# Recognizing a MarR Family Regulator with a Helical Minibinder

A site built mostly from helices poses a problem of fit: a partner must cover exposed nonpolar side chains while satisfying the polar groups among them. Here the target was a MarR family transcriptional regulator from Pseudonocardiaceae, and the binder was an 83-residue miniprotein.

Target sequence: MPAHRESLDQQWREHVDRILLNPARLFVMALLVSPDHYRFGYLCECSGVTKPVMARHVRRLRDAGYVETRRGAYQESWVRITALGHQRFDGHMKAINETVTRAREHGRSVRS

Starting binder: MSSDEETREILREIMKDFEEGFEEFAKDVEEEYEKRMKEAEESGDPEAKAKILVWVLEKIAEYLAFQAKFARKIIRVLMASEE

Computed backbone of the complex, before any changes:
Amino acid sequence: MPAHRESLDQQWREHVDRILLNPARLFVMALLVSPDHYRFGYLCECSGVTKPVMARHVRRLRDAGYVETRRGAYQESWVRITALGHQRFDGHMKAINETVTRAREHGRSVRS
Amino acid sequence: MSSDEETREILREIMKDFEEGFEEFAKDVEEEYEKRMKEAEESGDPEAKAKILVWVLEKIAEYLAFQAKFARKIIRVLMASEE
Repeated sequence: MPAHRESLDQQWREHVDRILLNPARLFVMALLVSPDHYRFGYLCECSGVTKPVMARHVRRLRDAGYVETRRGAYQESWVRITALGHQRFDGHMKAINETVTRAREHGRSVRS
Repeated sequence: MSSDEETREILREIMKDFEEGFEEFAKDVEEEYEKRMKEAEESGDPEAKAKILVWVLEKIAEYLAFQAKFARKIIRVLMASEE
């Protein structure tokens, strides 16, 4: 089954994203895909993550080009997903969902 | 509790559960990895480290499955709140 192994290996290399393996960073990206931007404070409120910790995660996403940040009126901070971030999140989600499908098929095969 | 407050509460619970599960998983994998690497170095078996790599790949697959469940929970909550 070399073709199946090569396909999965290619998906992991091309789609599984090490930056999105972190829970907080995946959470932020999941929020940002619809509507595509949120205030920084709202990200903290929804996650329960403190501002210093969230700032570190947002910086990591910004440095990778997945989000951009803007200072609005009255020092308000906004975080917006980029086209690259959208593309990487979608690819990551596709890859991890395929992993779940494979795990379910393996478990049923072992038990039956 | 308002609809928005309920949504934020649910999201915080999902995030807390995922973070705690990640930390426990990472600790367990790190401890077992160190144990297996020590045993491999002491064994002299030239294939021992390759077997550890296979085990690591299995652990990564387990984590990805867990992460997929987490991501689907977040998405379902967001879709329900937006109509």

All structures and effects described here were computed from models of the interface, not measured. Each round made substitutions in the binder and was judged against the parent sequence, the best design up to that point.

## Round 1: M15->L and K51->L

Together, M15->L and K51->L were computed to be favorable. In the binder's first helix, L15 kept methionine's contacts with target P23, F27 and S47 but lost A24. Position 51, in the second helix, made no consistent contact as either residue. The contacts did not explain the gain or apportion credit, and both substitutions entered the parent sequence.

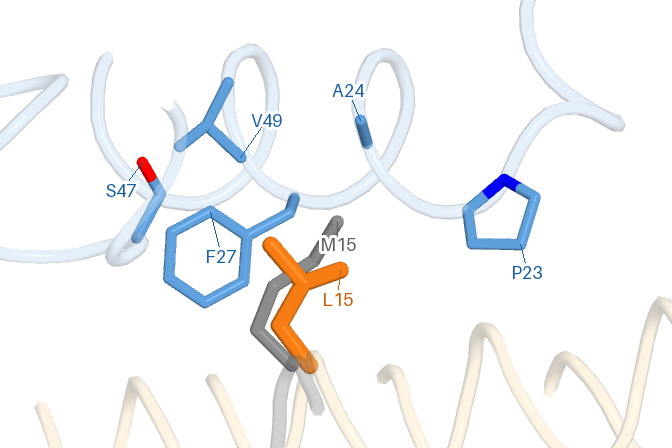
M15->L near target P23, A24, F27 and S47, with the old side chain gray, the new one orange and target residues blue. Throughout, dashed lines are the polar contacts of just the one model drawn; only those that persist from model to model count as bonds in the text.

## Round 2: F22->D

F22->D was predicted to be strongly deleterious. The first-helix phenylalanine had rested against target P23, and with aspartate no reliable complex emerged. A small charged group was probably a poor cover for the nonpolar proline ring.

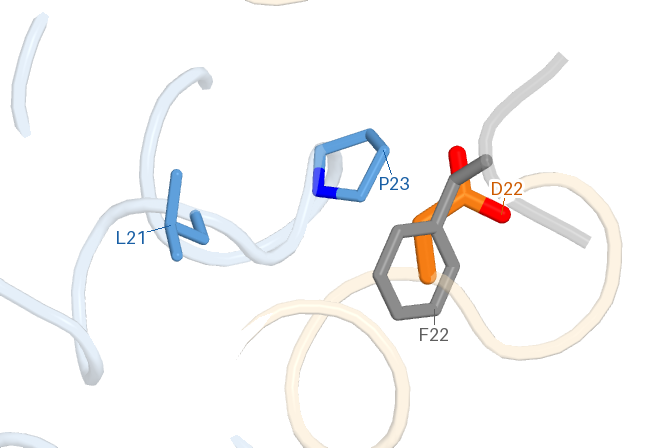
F22->D beside target L21 and P23.

## Round 3: L64->W

With L64->W, predicted affinity was much lower. From the second helix, leucine had fitted among target W12, V16, I96 and T99. The variant could not be placed with confidence, suggesting that the indole was too large for this space.

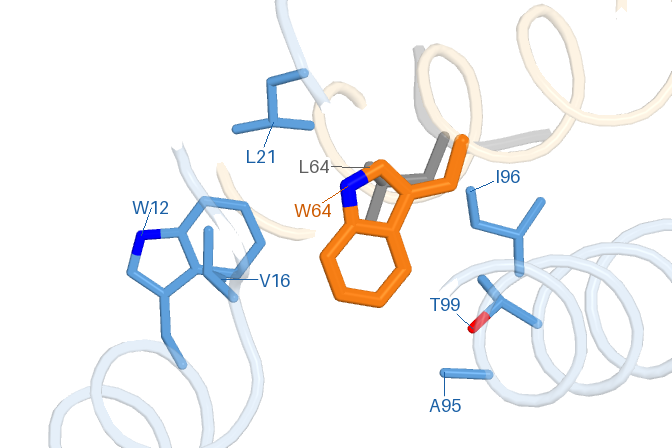
L64->W among target W12, V16, I96 and T99.

## Round 4: D4->P and F25->H

The pair D4->P and F25->H was computed to be highly unfavorable. The binding mode became uncertain, although neither first-helix residue had steadily touched the target. Disturbance of the binder's own fold was a possible cause.

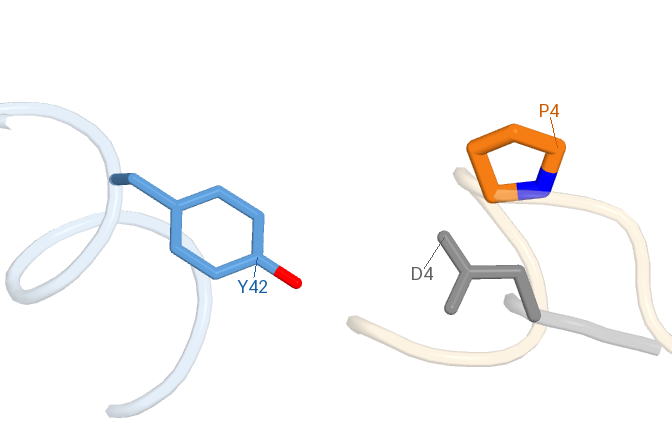
D4->P near target Y42.

## Round 5: Q67->L

Q67->L lowered predicted affinity sharply and left no dependable model of the complex. This second-helix glutamine had hydrogen-bonded to target H92 and the backbone of L20 and L21, while lying against L26 and I96. Leucine could form none of those bonds, which probably accounted for the loss.

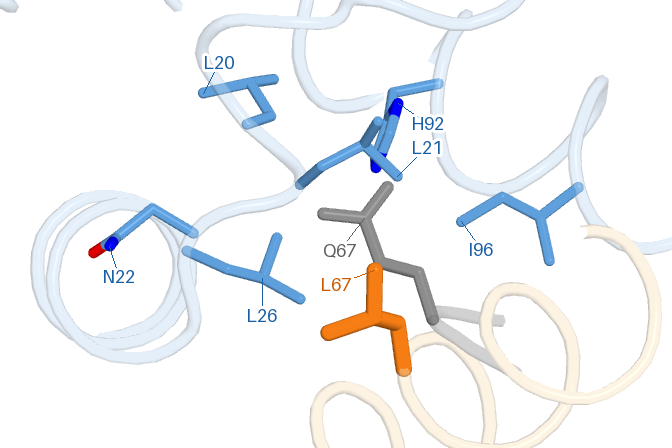
Q67->L near target L20, L21, L26, H92 and I96.

## Round 6: Y63->G and I74->L

Combining Y63->G with I74->L was predicted to be severely deleterious, and the binder's placement became unclear. Y63 had contacted target L21 and hydrogen-bonded to its backbone, while I74 had met target F27. Glycine removed the tyrosine side chain and may have loosened the second helix, but its effect was not separated from leucine's.

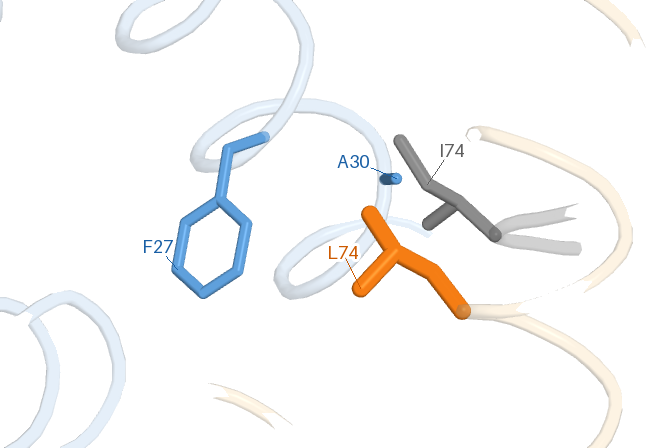
I74->L beside target F27 and A30.

## Round 7: R8->P

Predicted affinity fell steeply with R8->P. Proline still touched target Y42, E45 and C46, so the contacts offered little explanation. It may have strained the first helix, and it removed a positive charge near target E45.

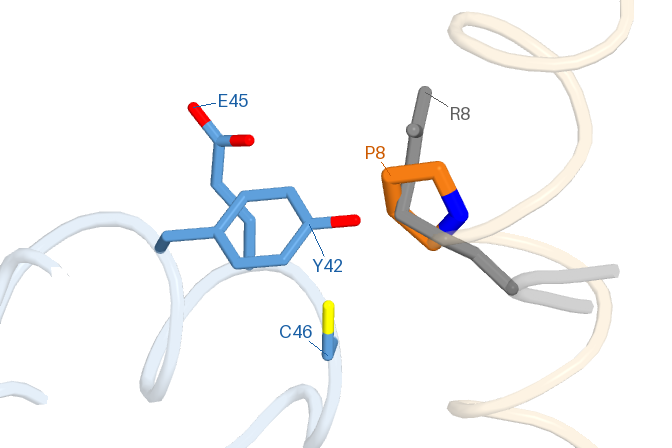
R8->P near target Y42, E45 and C46.

## Round 8: R8->K and A65->E

R8->K with A65->E was computed to be unfavorable. Lysine kept arginine's contacts and added a salt bridge to target E45, while second-helix E65 lay against target V100, as alanine had. Elsewhere, contacts were gained, including a hydrogen bond from binder D4 to target Y42, but binder F18 lost target L26. Neither substitution was carried forward from this round.

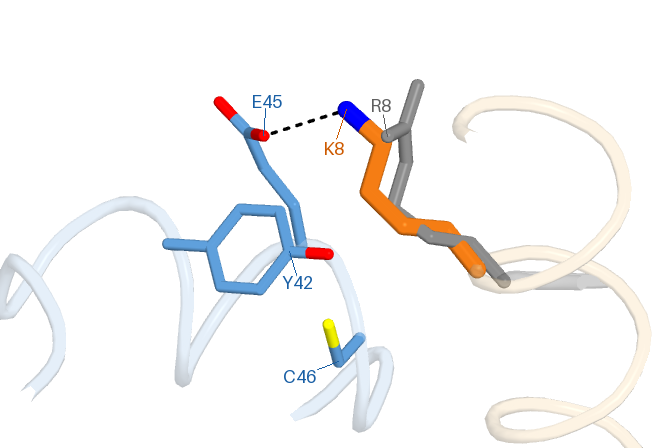
R8->K beside target Y42, E45 and C46.

## Round 9: L15->K and F18->V

For L15->K and F18->V together, predicted affinity was far lower, and no convincing complex formed. These first-helix residues had jointly covered target P23, L26, F27 and S47. Bringing a charge into this largely nonpolar patch and shortening its neighbor could each have been costly.

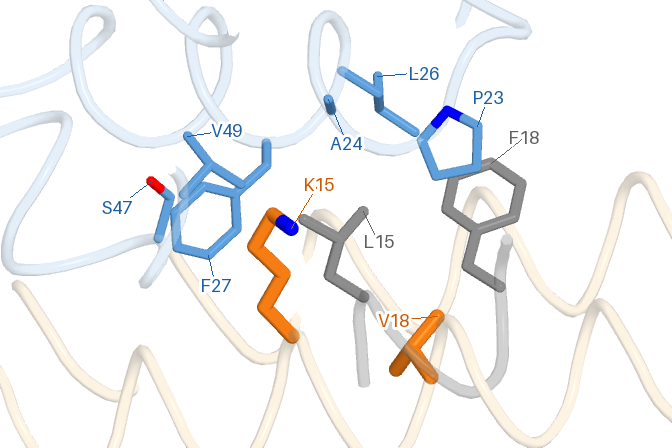
L15->K and F18->V near target P23, L26, F27 and S47.

## Round 10: R8->K

On its own, R8->K was predicted to be beneficial, and it joined the parent sequence. Lysine preserved the packing against target Y42, E45 and C46, and its salt bridge to E45 was the likely gain. This pointed to A65->E as the liability in round 8.

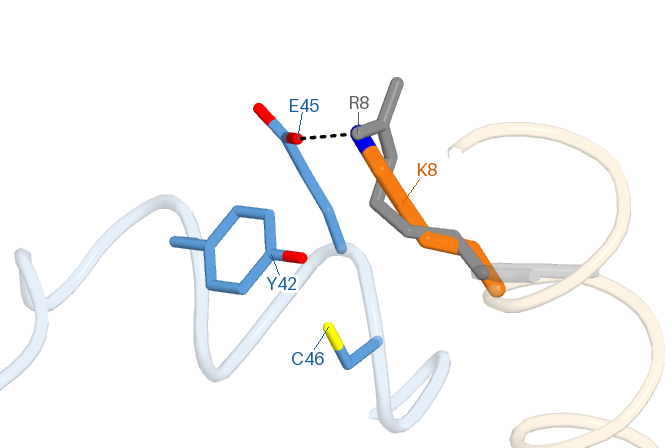
R8->K with target Y42, E45 and C46.

## Round 11: A65->Q and L78->Q

A65->Q and L78->Q proved strongly unfavorable in the calculation. Q65 only grazed target I96 and V100, much as alanine had grazed V100. Late in the second helix, Q78 retained leucine's contact with target L31 and added a hydrogen bond to target Y38. That bond may not have repaid the cost of placing an amide against a nonpolar surface, though either substitution could have been responsible.

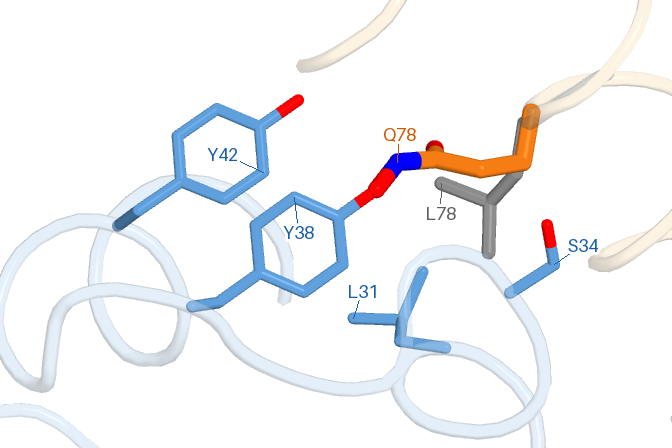
L78->Q near target L31 and Y38, with the old binder laid onto the new pose.

## Round 12: Q67->K and R72->I

Q67->K plus R72->I was predicted to be highly deleterious, leaving the bound arrangement in doubt. Lysine could not reproduce glutamine's combination of donor and acceptor toward target L20, L21 and H92. Isoleucine, further along the second helix, could not keep arginine's hydrogen bond to target N97. The result agreed with round 5 without isolating position 67.

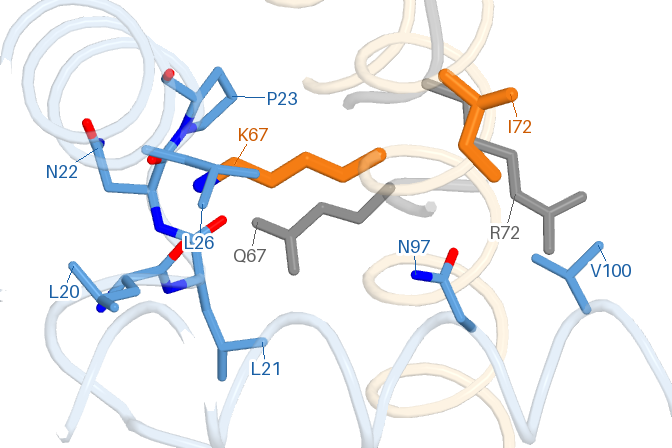
Q67->K and R72->I near target L20, L21 and N97, with the variant laid onto the earlier design's pose.

## Round 13: P46->E and A65->E

Predicted affinity was much lower with P46->E and A65->E. Second-helix position 46 stayed clear of the target. E65 pressed on target V100 and formed a salt bridge with R104, but binder F18 again lost target L26. A longer side chain at 65 may have disturbed the binder's seating, and removing the proline may have affected its fold.

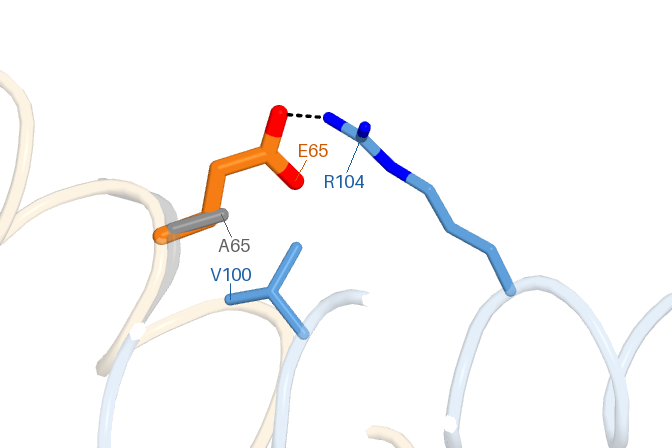
A65->E near target V100 and R104, with the old binder laid onto the new pose.

## Round 14: F18->M and M79->A

Predicted affinity was higher with F18->M and M79->A, and both were kept. Methionine retained target P23 and L26 and also reached F27, perhaps through its flexibility. Position 79, near the end of the second helix, had no regular contact before or after. The binder shifted, bringing its L11, L15 and A71 against target L31, A24 and F89, respectively, while its L64 left target T99. The gain could be credited only to the pair.

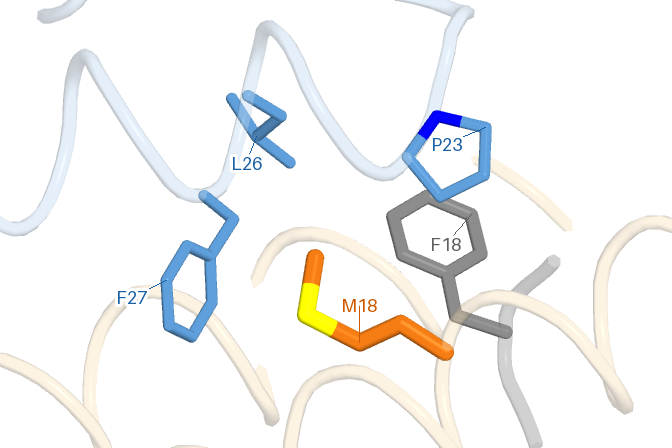
F18->M against target P23, L26 and F27.

## Round 15: W55->D and I74->A

The second-helix substitutions W55->D and I74->A were computed to be unfavorable. Tryptophan had made no lasting target contact, whereas D55 formed a salt bridge with target R111, as did binder E58. However, A74 only brushed target F27 and L31, which isoleucine had covered along with A30. Binder Q67 also lost its bonds to the target backbone. These losses apparently outweighed the new charge pairs.

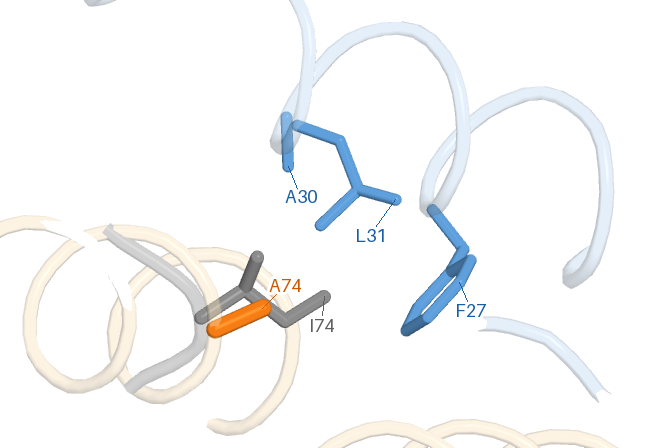
I74->A near target F27, A30 and L31.

## Round 16: L11->I and A68->L

L11->I with A68->L was predicted to be markedly deleterious, and no trustworthy pose was found. First-helix L11 had lain against target F27, L31 and C46, while second-helix A68 had just reached target M93. Altered branching at 11 or crowding at 68 might have spoiled the fit.

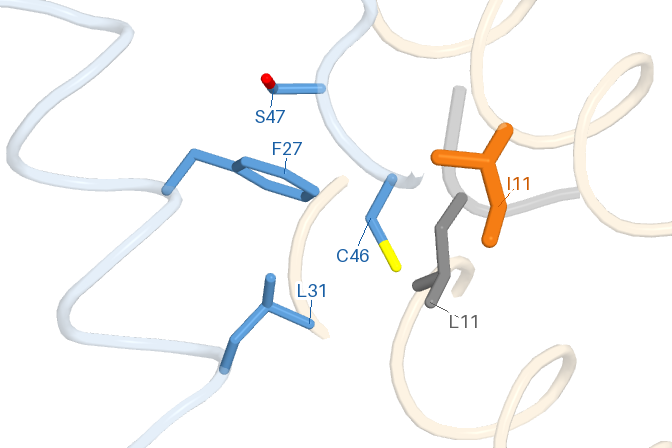
L11->I near target F27, L31 and C46.

## What the target asks of a binder

The best design came from round 14 and carried R8->K, M15->L, F18->M, K51->L and M79->A. Its interface was modelled with confidence, and its predicted affinity was far higher than at the start.

Final binder: MSSDEETKEILREILKDMEEGFEEFAKDVEEEYEKRMKEAEESGDPEAKALILVWVLEKIAEYLAFQAKFARKIIRVLAASEE

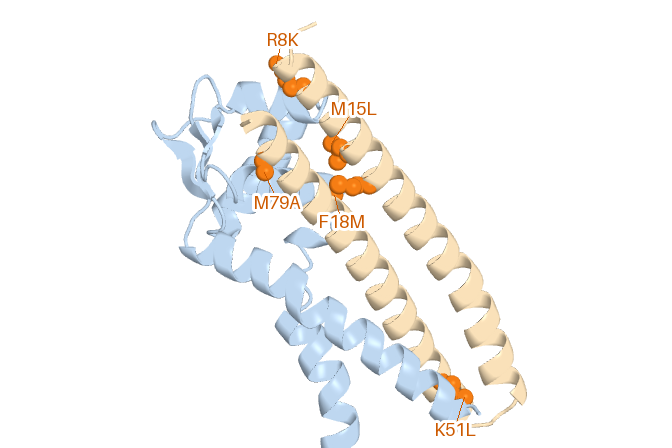
The final complex, with the target pale blue, the binder pale orange and side chains that differ from the start as orange spheres.

The predictions favored nonpolar cover over target P23, L26, F27 and L31, supplied by binder L11, L15, M18, F22, I74 and L78. Beside target V16 and I96, they favored leucine over tryptophan at binder position 64.

Among polar contacts, they favored glutamine at binder position 67, bonded to target H92 and the backbone of L20 and L21, and lysine at 8, paired with target E45. Binder Y63 and R12 added bonds to the target backbone, though neither was tested alone.

The predictions disfavored proline at binder position 8, charge in the nonpolar patch and, less certainly, anything larger than alanine at 65 or 68. New salt bridges or hydrogen bonds did not ensure a predicted gain when packing or polarity changed elsewhere.